# Fitting a nanobody to the strands and helix end of LolB

The site on LolB, an outer-membrane lipoprotein from Ferrimonas, posed a mixed chemical problem. Its strands presented leucines and isoleucines beside charged and polar side chains, and a nearby helix ended in a loop. A binder had to cover the greasy surface without leaving the polar groups stripped of water and short of partners.

The target sequence was: MLKRRYHPYFIALFLMWLSGCATAPPASRDSASPTDLTRWQLKGKLAIIQPDERLSVNLHWQHDGNRDDLRLTNLFGSTLITLQASENGAKIRYQDQTYTGDNTSELLGRLTGWPVPLTDLSRWILGQGSQDEGEMVLDANGWPAQVILTLDPSQPPWQMNYQGWQQVEGYRIPRMVSLRQGDNRLKLALSDWQPESSR

The starting nanobody was: QVQLVESGGGLVQPGGSLRLSCAASGFTFSKAAMTWVRQAPGKGPEWIAVIKSDGYTIRTDSTKGRFTISRDNAKNTLYLQMTSLKPEDTALYYCAKLSPGGLEIPYRGPGTQVTVSS

Predicted starting complex, target first:
């Protein structure tokens, strides 16, 4: 039973969505998964939210086969961290120094105090995991709406919520992904996603 | 406004020990992740250890387990216990409050000098 209730903030939210900088059409059922590509890049804004404090940064992420290169910059353009992850290990530049290790999440945790498994979550940030890997709720088009993952039983589970599925060059990409673990919350708003051709 | 004041530095011989303290005010200390950073003359800052609000600690490998970070939330105080001190540990030591995700260190104290020499 669908009842339409007109509410001022609902109309304002819809208008804000339409007036944003997003130019991509809504995704369709025929949209392909980004994991069908060996190369792509992603740009977005990442908000890191804790109960008493928020930090917003720009993200640039290049994916190339088994390699991932991430750069986080503050809103003034200064690089806060860069991360290179591959089958051969991880390399992180942080606070003007370079660190290496075998596992990206462990290295990030040792350096920043927050072992966010970004490279292990890369599939899930783009909604690319399978129902066998976690608890998944699908939207009306059959795409992920919510995912719950327990990566470490001694820690709270990760909860991901996806919004605004769009089509970019035939691929389905979420406009926003919210990730939560305990009191920590991440919001990633994707401003650009590009497939890249082989060199 | 965030204020951090370090104490406990000084001159110490190699092999000695020091305990640094950091008095914190102007924020909810019990909910913040805190860190110790050192800076030797002519070098960039070197991250030493982090302690999360729940007491979980993470240490850099460079001190080889000789330094222990701790906190007392009731006293709004952060500590660094240093043992087996070496001349290369000579630096200005300061405590800092981490931003969310540990990506920035926007608030730090003026530091306390540790000098290790024979």
């Amino acid at each position: 039973m669908l009842k339409r209730r007109y509410h001022p903030y609902f109309i304002a939210l819809f208008l804000m969505w339409l007036s944003g900088c997003a130019t991509a059409p809504p995704a369709s059922r025929d949209s392909a998964s980004p994991t069908d590509l060996t190369r792509w890049q992603l740009k977005g804004k990442l908000a890191i939210i804790q109960p008493d404090e928020r930090l917003s940064v720009n993200l640039h992420w290049q994916h190339d086969g088994n390699r991932d290169d991430l750069r986080l910059t503050n809103l003034f353009g200064s690089t806060l961290i860069t991360l290179q992850a591959s089958e051969n290990g991880a390399k992180i530049r942080y606070q003007d120094q370079t660190y290496t290790g075998d596992n990206t999440s462990e290295l990030l945790g040792r350096l920043t105090g927050w072992p966010v498994p970004l490279t292990d979550l890369s599939r899930w940030i783009l909604g690319q995991g399978s129902q066998d890997e976690g608890e998944m709720v699908l939207d009306a088009n059959g795409w992920p709406a919510q995912v719950i993952l327990t990566l470490d039983p001694s820690q709270p589970p990760w909860q991901m919520n996806y919004q605004g599925w769009q089509q970019v060059e035939g691929y389905r990409i979420p406009r926003m992904v919210s990730l939560r673990q305990g009191d920590n919350r991440l919001k990633l708003a994707l401003s650009d996603w590009q497939p890249e051709s082989s060199r | 406004q965030v204020q951090l004041v370090e104490s406990g530095g000084g001159l110490v011989q190699p092999g000695g020990s020091l305990r640094l303290s950091c008095a914190a005010s102007g924020f909810t200390f019990s909910k913040a992740a805190m860190t110790w950073v050192r800076q030797a003359p002519g070098k960039g800052p070197e991250w030493i250890a982090v302690i999360k609000s729940d007491g979980y600690t993470i240490r850099t490998d460079s001190t080889k387990g000789r330094f222990t970070i701790s906190r007392d939330n009731a006293k709004n105080t952060l500590y660094l216990q240093m043992t087996s001190l070496k001349p290369e540990d000579t630096a200005l030591y300061y405590c800092a409050k981490l931003s969310p995700g540990g990506l920035e260190i926007p608030y730090r104290g003026p530091g306390t000098q540790v000098t290790v020499s024979s």

All structures and effects on binding were computed, and none was measured. Residues are numbered sequentially along each chain, not by an antibody scheme. Each mutant was built on and compared with the best design so far, called the template.

## 1. Positions 59 and 106

Changing R to K at position 59 in CDR2 and P to S at position 106 in CDR3 was computed to be strongly favorable. Neither old residue had held a steady contact. Binder K59 only grazed target Y99, but binder S106 hydrogen-bonded to E53 on a target strand, something proline's side chain cannot do.

The nanobody also shifted. Its framework W47 moved from target R110 and L111 to Q95, its V50 left target G113, and its K52 gained hydrogen bonds to the target backbone at G109 and R110. A serine hydroxyl and a freer loop may have allowed this seating, though neither change was tested alone. Both were carried forward in the new template.

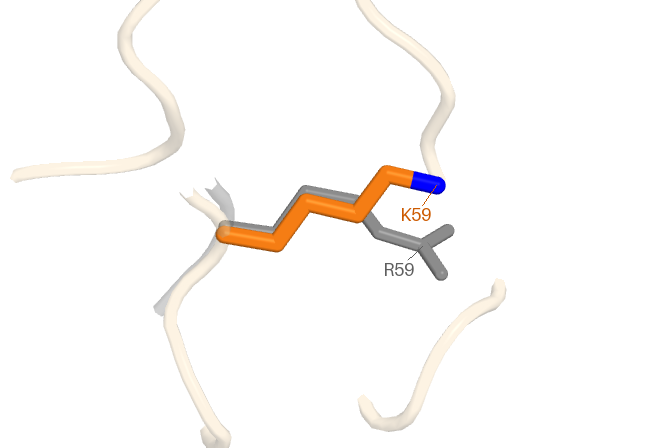
R to K at position 59, with the old binder laid onto the new pose, the old side chain gray and the new one orange; target residues, blue in close-ups, are too distant to appear here. The close-ups each come from a single predicted structure, whose polar contacts are dashed; the description keeps to bonds found in a majority of the models.

## 2. Positions 56 and 98

Y to N at position 56 in CDR2, with L to R at position 98 in CDR3, was computed to be strongly unfavorable. Binder L98 had only brushed target E53 and Y94, whereas the arginine hydrogen-bonded to the target backbone at L111 and T112. However, the small asparagine lost the tyrosine's packing against target R110, and binder K52, I58 and T60 lost contacts with target G109, Y99 and Q97, respectively. The new bonds apparently did not repay those losses.

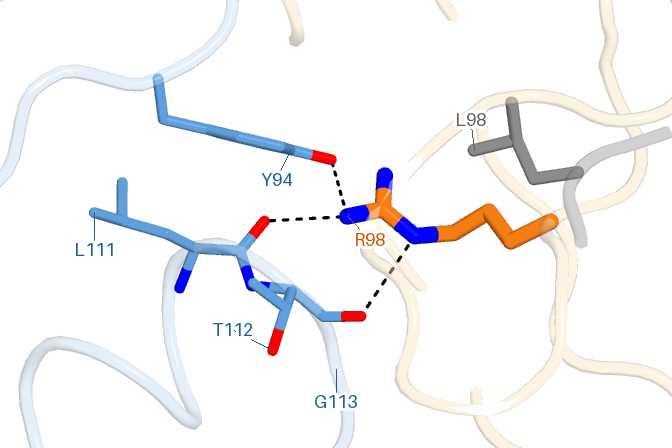
L to R at position 98, beside target Y94, L111, T112 and G113.

## 3. Positions 100 and 101

This mutant combined P to K at position 100 with G to S at position 101, both in CDR3, and the computed effect was highly unfavorable. In the template, the proline nestled against target I48, Q50, E53 and R54, while the glycine lay lightly against target I48, L111, T112 and W114. The mutant could not be placed reliably, so its contacts were unknown. A rigid proline followed by a flexible glycine may have made a turn that other pairs reproduced poorly.

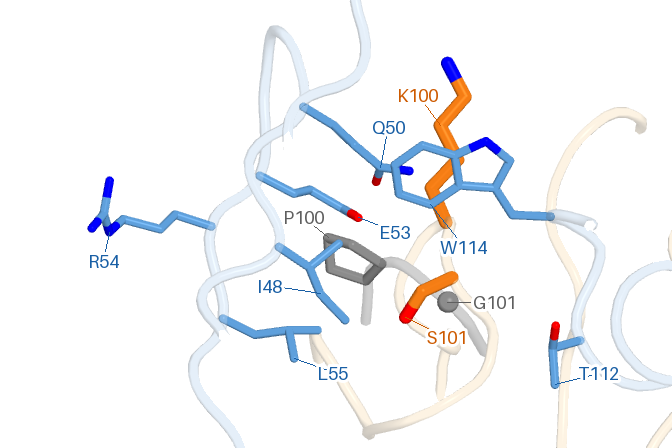
P to K at position 100 and G to S at position 101, with target residues including I48, Q50, E53 and W114.

## 4. Positions 50 and 106

V to W at position 50 in CDR2 and S to K at position 106 were together computed to be unfavorable. Where the valine had scarcely reached target Y94, the tryptophan lay against Y94 and Q95 and hydrogen-bonded to the backbone of target R110. The lysine replaced the serine's hydrogen bond to target E53 with a salt bridge. Both looked attractive locally, but binder K52 lost its bonds to the helix backbone and binder I58 left target Y99. The bulky indole may have gained its contacts at its neighbors' expense.

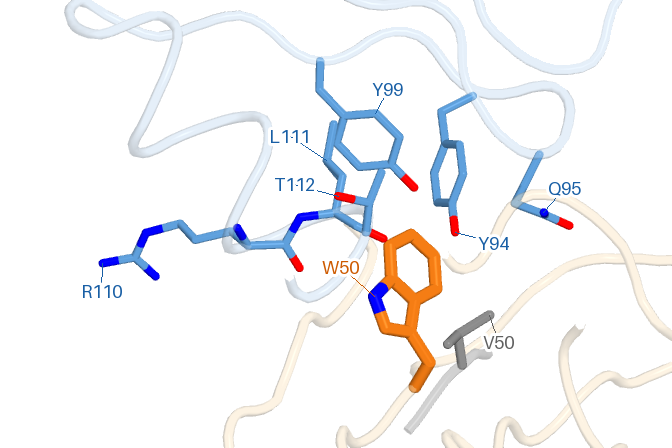
V to W at position 50, with target Y94, Q95, Y99 and R110 to T112.

## 5. Positions 98 and 100

With L to H at position 98 and P to I at position 100, the prediction was strongly unfavorable. No dependable binding geometry emerged. Binder L98 had been marginal to the interface, while binder P100 had sat closely against the target strands. Isoleucine kept the hydrocarbon character but lacked the ring that restrains the backbone, a plausible cost, although the histidine could also have contributed.

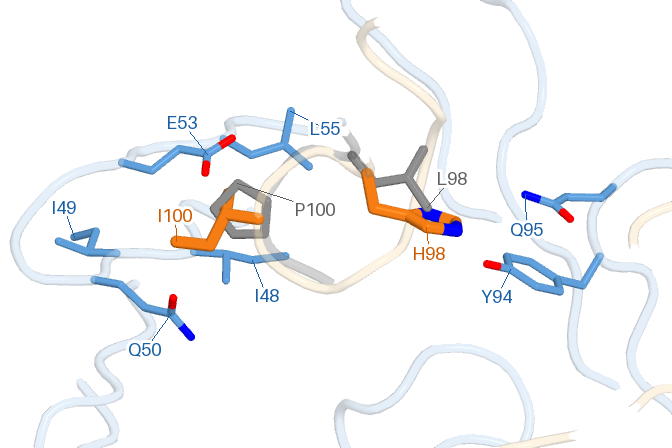
P to I at position 100 and L to H at position 98, near target I48, Q50, E53, L55 and Y94.

## 6. Positions 52 and 106

Changing K to Y at position 52 in CDR2 and S to P at position 106 was computed to be very unfavorable. The lysine had hydrogen-bonded to the backbone of target G109 and R110, and the serine to target E53. The mutant had no trustworthy placement. Removing these donors from both the helix side and the strand side probably left the nanobody poorly anchored.

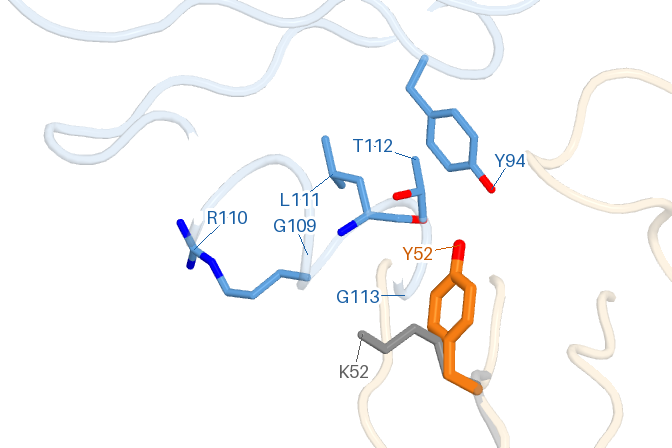
K to Y at position 52, with the mutant laid onto the template's pose beside target Y94 and G109 to G113.

## 7. Positions 99 and 103

The CDR3 changes S to D at position 99 and L to I at position 103 were computed to be strongly unfavorable. The serine had rested on target L55, and the leucine on the hydrophobic patch of target L55, L80 and I81. In the mutant the nanobody shifted: its D99 had no stable partner, and its I103 lay against target K43, N58 and S191, with a backbone hydrogen bond to target K45. A carboxylate beside a leucine, or a beta-branched residue on that patch, could have dislodged the loop.

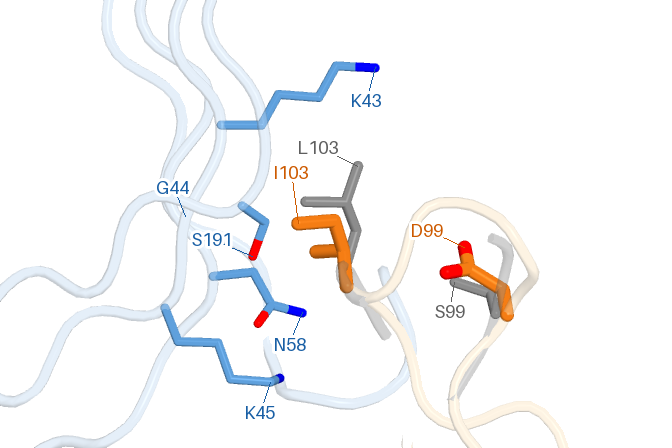
L to I at position 103 and S to D at position 99, with the old binder laid onto the new pose near target K43, K45, N58 and S191.

## 8. Positions 99 and 101

S to G at position 99 came with G to R at position 101, and the pair was computed to be highly unfavorable. The complex was too uncertain to interpret. Judging from the template, glycine removed the side chain that met target L55, while arginine brought bulk and charge to a spot bordered by target I48, L111 and W114, where there may have been room for neither.

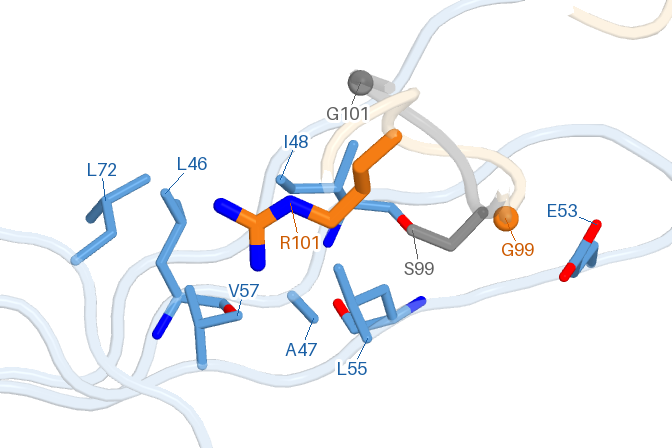
G to R at position 101 and S to G at position 99, with the mutant laid onto the template's pose near target I48, E53, L55 and L72.

## 9. Positions 33 and 52

A to R at position 33 in CDR1, together with K to S at position 52, was computed to be favorable. The alanine had made no lasting contact, but the arginine hydrogen-bonded to the backbone of target R110 and L111 and leaned on T112. Binder S52 gave up the lysine's contacts with target G109, R110 and G113, and binder E104 left target L55.

In effect, the job of bonding to the helix end passed from CDR2 to CDR1. Carbonyls in a helix's last turn lack their usual partners, and a positively charged guanidinium suits them well. The shorter serine may have made room for it, but the contributions were not separated. This mutant became the template.

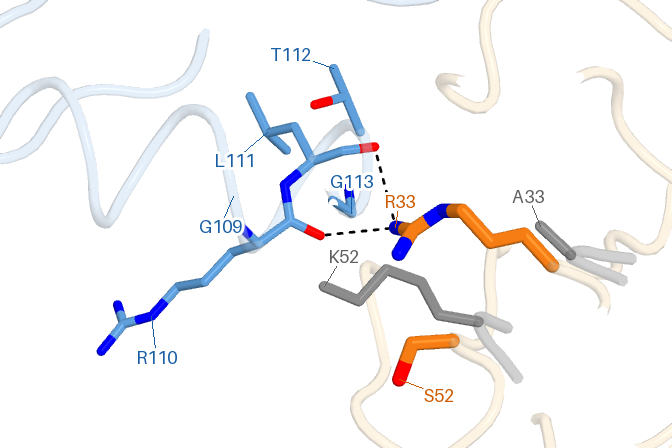
A to R at position 33 and K to S at position 52, beside target G109 to G113.

## 10. Positions 100 and 106

For P to R at position 100 and S to R at position 106, the computed result was strongly unfavorable. The changes removed the proline that fitted against the target strands and the hydroxyl that bonded to target E53, and no credible arrangement replaced the old one. Arginines might seem natural partners for that glutamate, but charge apparently could not substitute for fit.

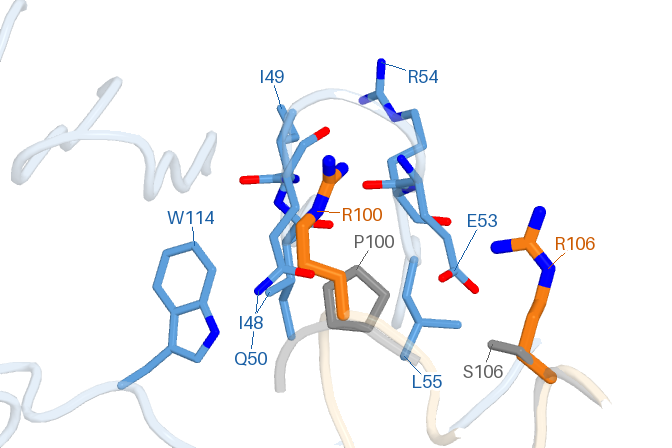
P to R at position 100 and S to R at position 106, with the mutant laid onto the template's pose near target I48, Q50, E53 and R54.

## 11. Positions 33 and 56

R to L at position 33 and Y to T at position 56 were computed to be very unfavorable. The leucine still touched target T112, and the threonine, like the tyrosine, touched target R110, but the arginine's bonds to the helix backbone were gone. Binder D61 also lost its backbone bond to target Q97. A new hydrogen bond from binder T28 to target D52 and a salt bridge from binder K31 to target D183 did not compensate. This suggested that the helix end needed donors as well as cover, though losing the aromatic ring may also have mattered.

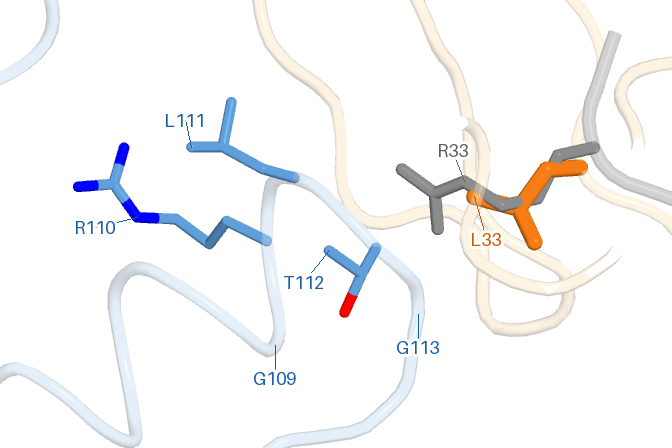
R to L at position 33, beside target G109 to G113.

## 12. Positions 99 and 101

The mutant with S to W at position 99 and G to S at position 101 was computed to be strongly unfavorable. The tryptophan extended the old contact with target L55 to D52 and E53. The new serine bonded to target E53 and pressed on W114, which the glycine had only skimmed. Yet the nanobody moved, breaking the links from its R33 to target R110, its D61 to target Q97 and its K97 to target E53. The enlarged loop seemed to fit only by unseating the rest.

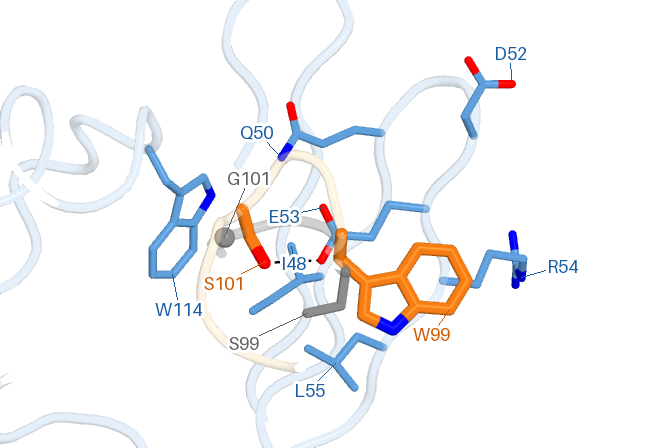
G to S at position 101 and S to W at position 99, among target residues including D52, E53, L55 and W114.

## 13. Positions 50 and 102

V to T at position 50 and G to P at position 102 in CDR3 gave a highly unfavorable prediction. The mutant's position on LolB was unresolved. In the template, the valine had just reached target Y94, and the glycine's backbone had hydrogen-bonded to it. Proline has no amide hydrogen and cannot adopt many of glycine's conformations, making it the likelier cause, although it was not tested alone.

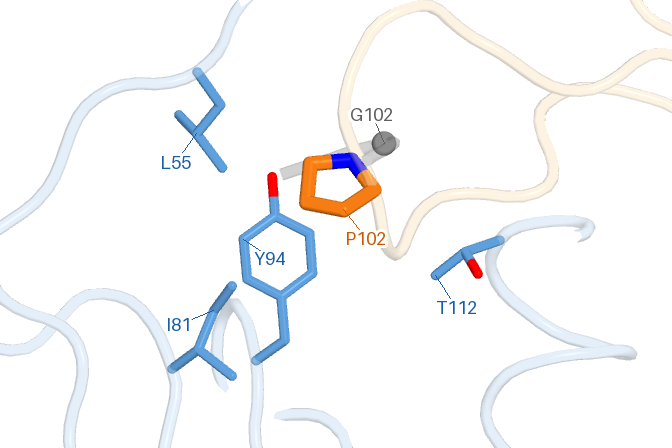
G to P at position 102, with target L55, I81, Y94 and T112.

## 14. Positions 100 and 101

Changing P to S at position 100 and G to H at position 101 was computed to be strongly unfavorable. The serine traded the proline's packing for hydrogen bonds to target Q50 and E53, and the histidine lay against target I48 and L55, where glycine had offered little. Meanwhile binder S99 left target L55, and binder S106 lost target E53. Polar bonds must repay the cost of displacing water, and these probably could not also repay a disturbed loop.

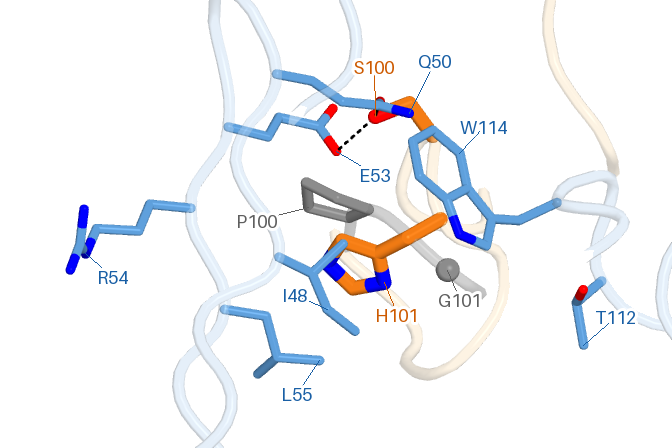
P to S at position 100 and G to H at position 101, near target I48, Q50, E53 and L55.

## 15. Positions 99 and 102

S to Y at position 99 with G to Y at position 102 was computed to be very unfavorable. The small original residues had met target L55 and Y94, respectively. No reliable complex was obtained, so contacts could not explain the result, but the aromatic rings may have crowded a closely fitted loop.

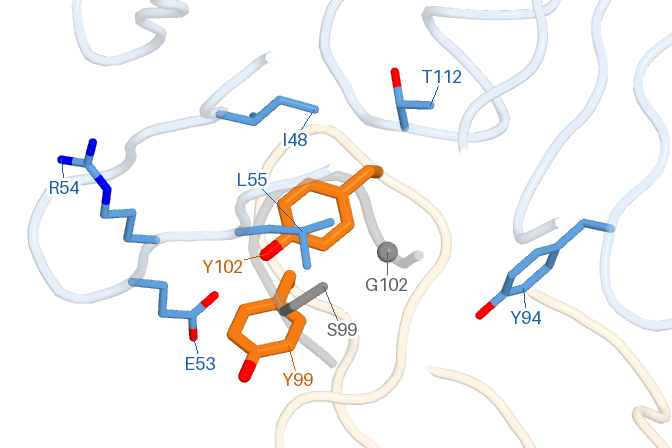
G to Y at position 102 and S to Y at position 99, near target I48, E53, L55 and Y94.

## The preferred design and what the site asked for

The best design was mutant 9, which differed from the start by R33, S52, K59 and S106. Its predicted binding was far more favorable than the start's, and its interface was modelled with moderate confidence.

Its sequence was: QVQLVESGGGLVQPGGSLRLSCAASGFTFSKARMTWVRQAPGKGPEWIAVISSDGYTIKTDSTKGRFTISRDNAKNTLYLQMTSLKPEDTALYYCAKLSPGGLEISYRGPGTQVTVSS

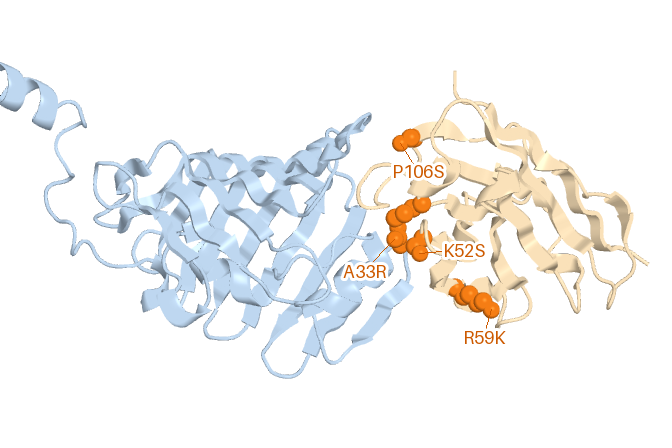
The whole final complex, with LolB pale blue, the nanobody pale orange and the side chains that differ from the start as orange spheres.

At the helix end, the predictions favored a long, positively charged donor for the target backbone, supplied by binder R33 alongside a small S52, with the aromatic binder Y56 against target R110. Binder W47, I58, T60 and D61 extended the interface over target Q95, Q97 and Y99.

On the strands, they favored a compact CDR3: a small S99, a rigid P100, glycines at 101 and 102, and a hydrophobic L103 over target L55, L80 and I81. Target E53 was served by the charge of binder K97 and the hydroxyl of binder S106.

Because changes came in pairs, these assignments remained inferences. Still, every mutant that altered binder positions 99 to 103 was computed to be strongly unfavorable. The predictions argued against adding bulk or charge there, leaving the helix backbone without a donor, or gaining a local contact at the cost of established ones elsewhere.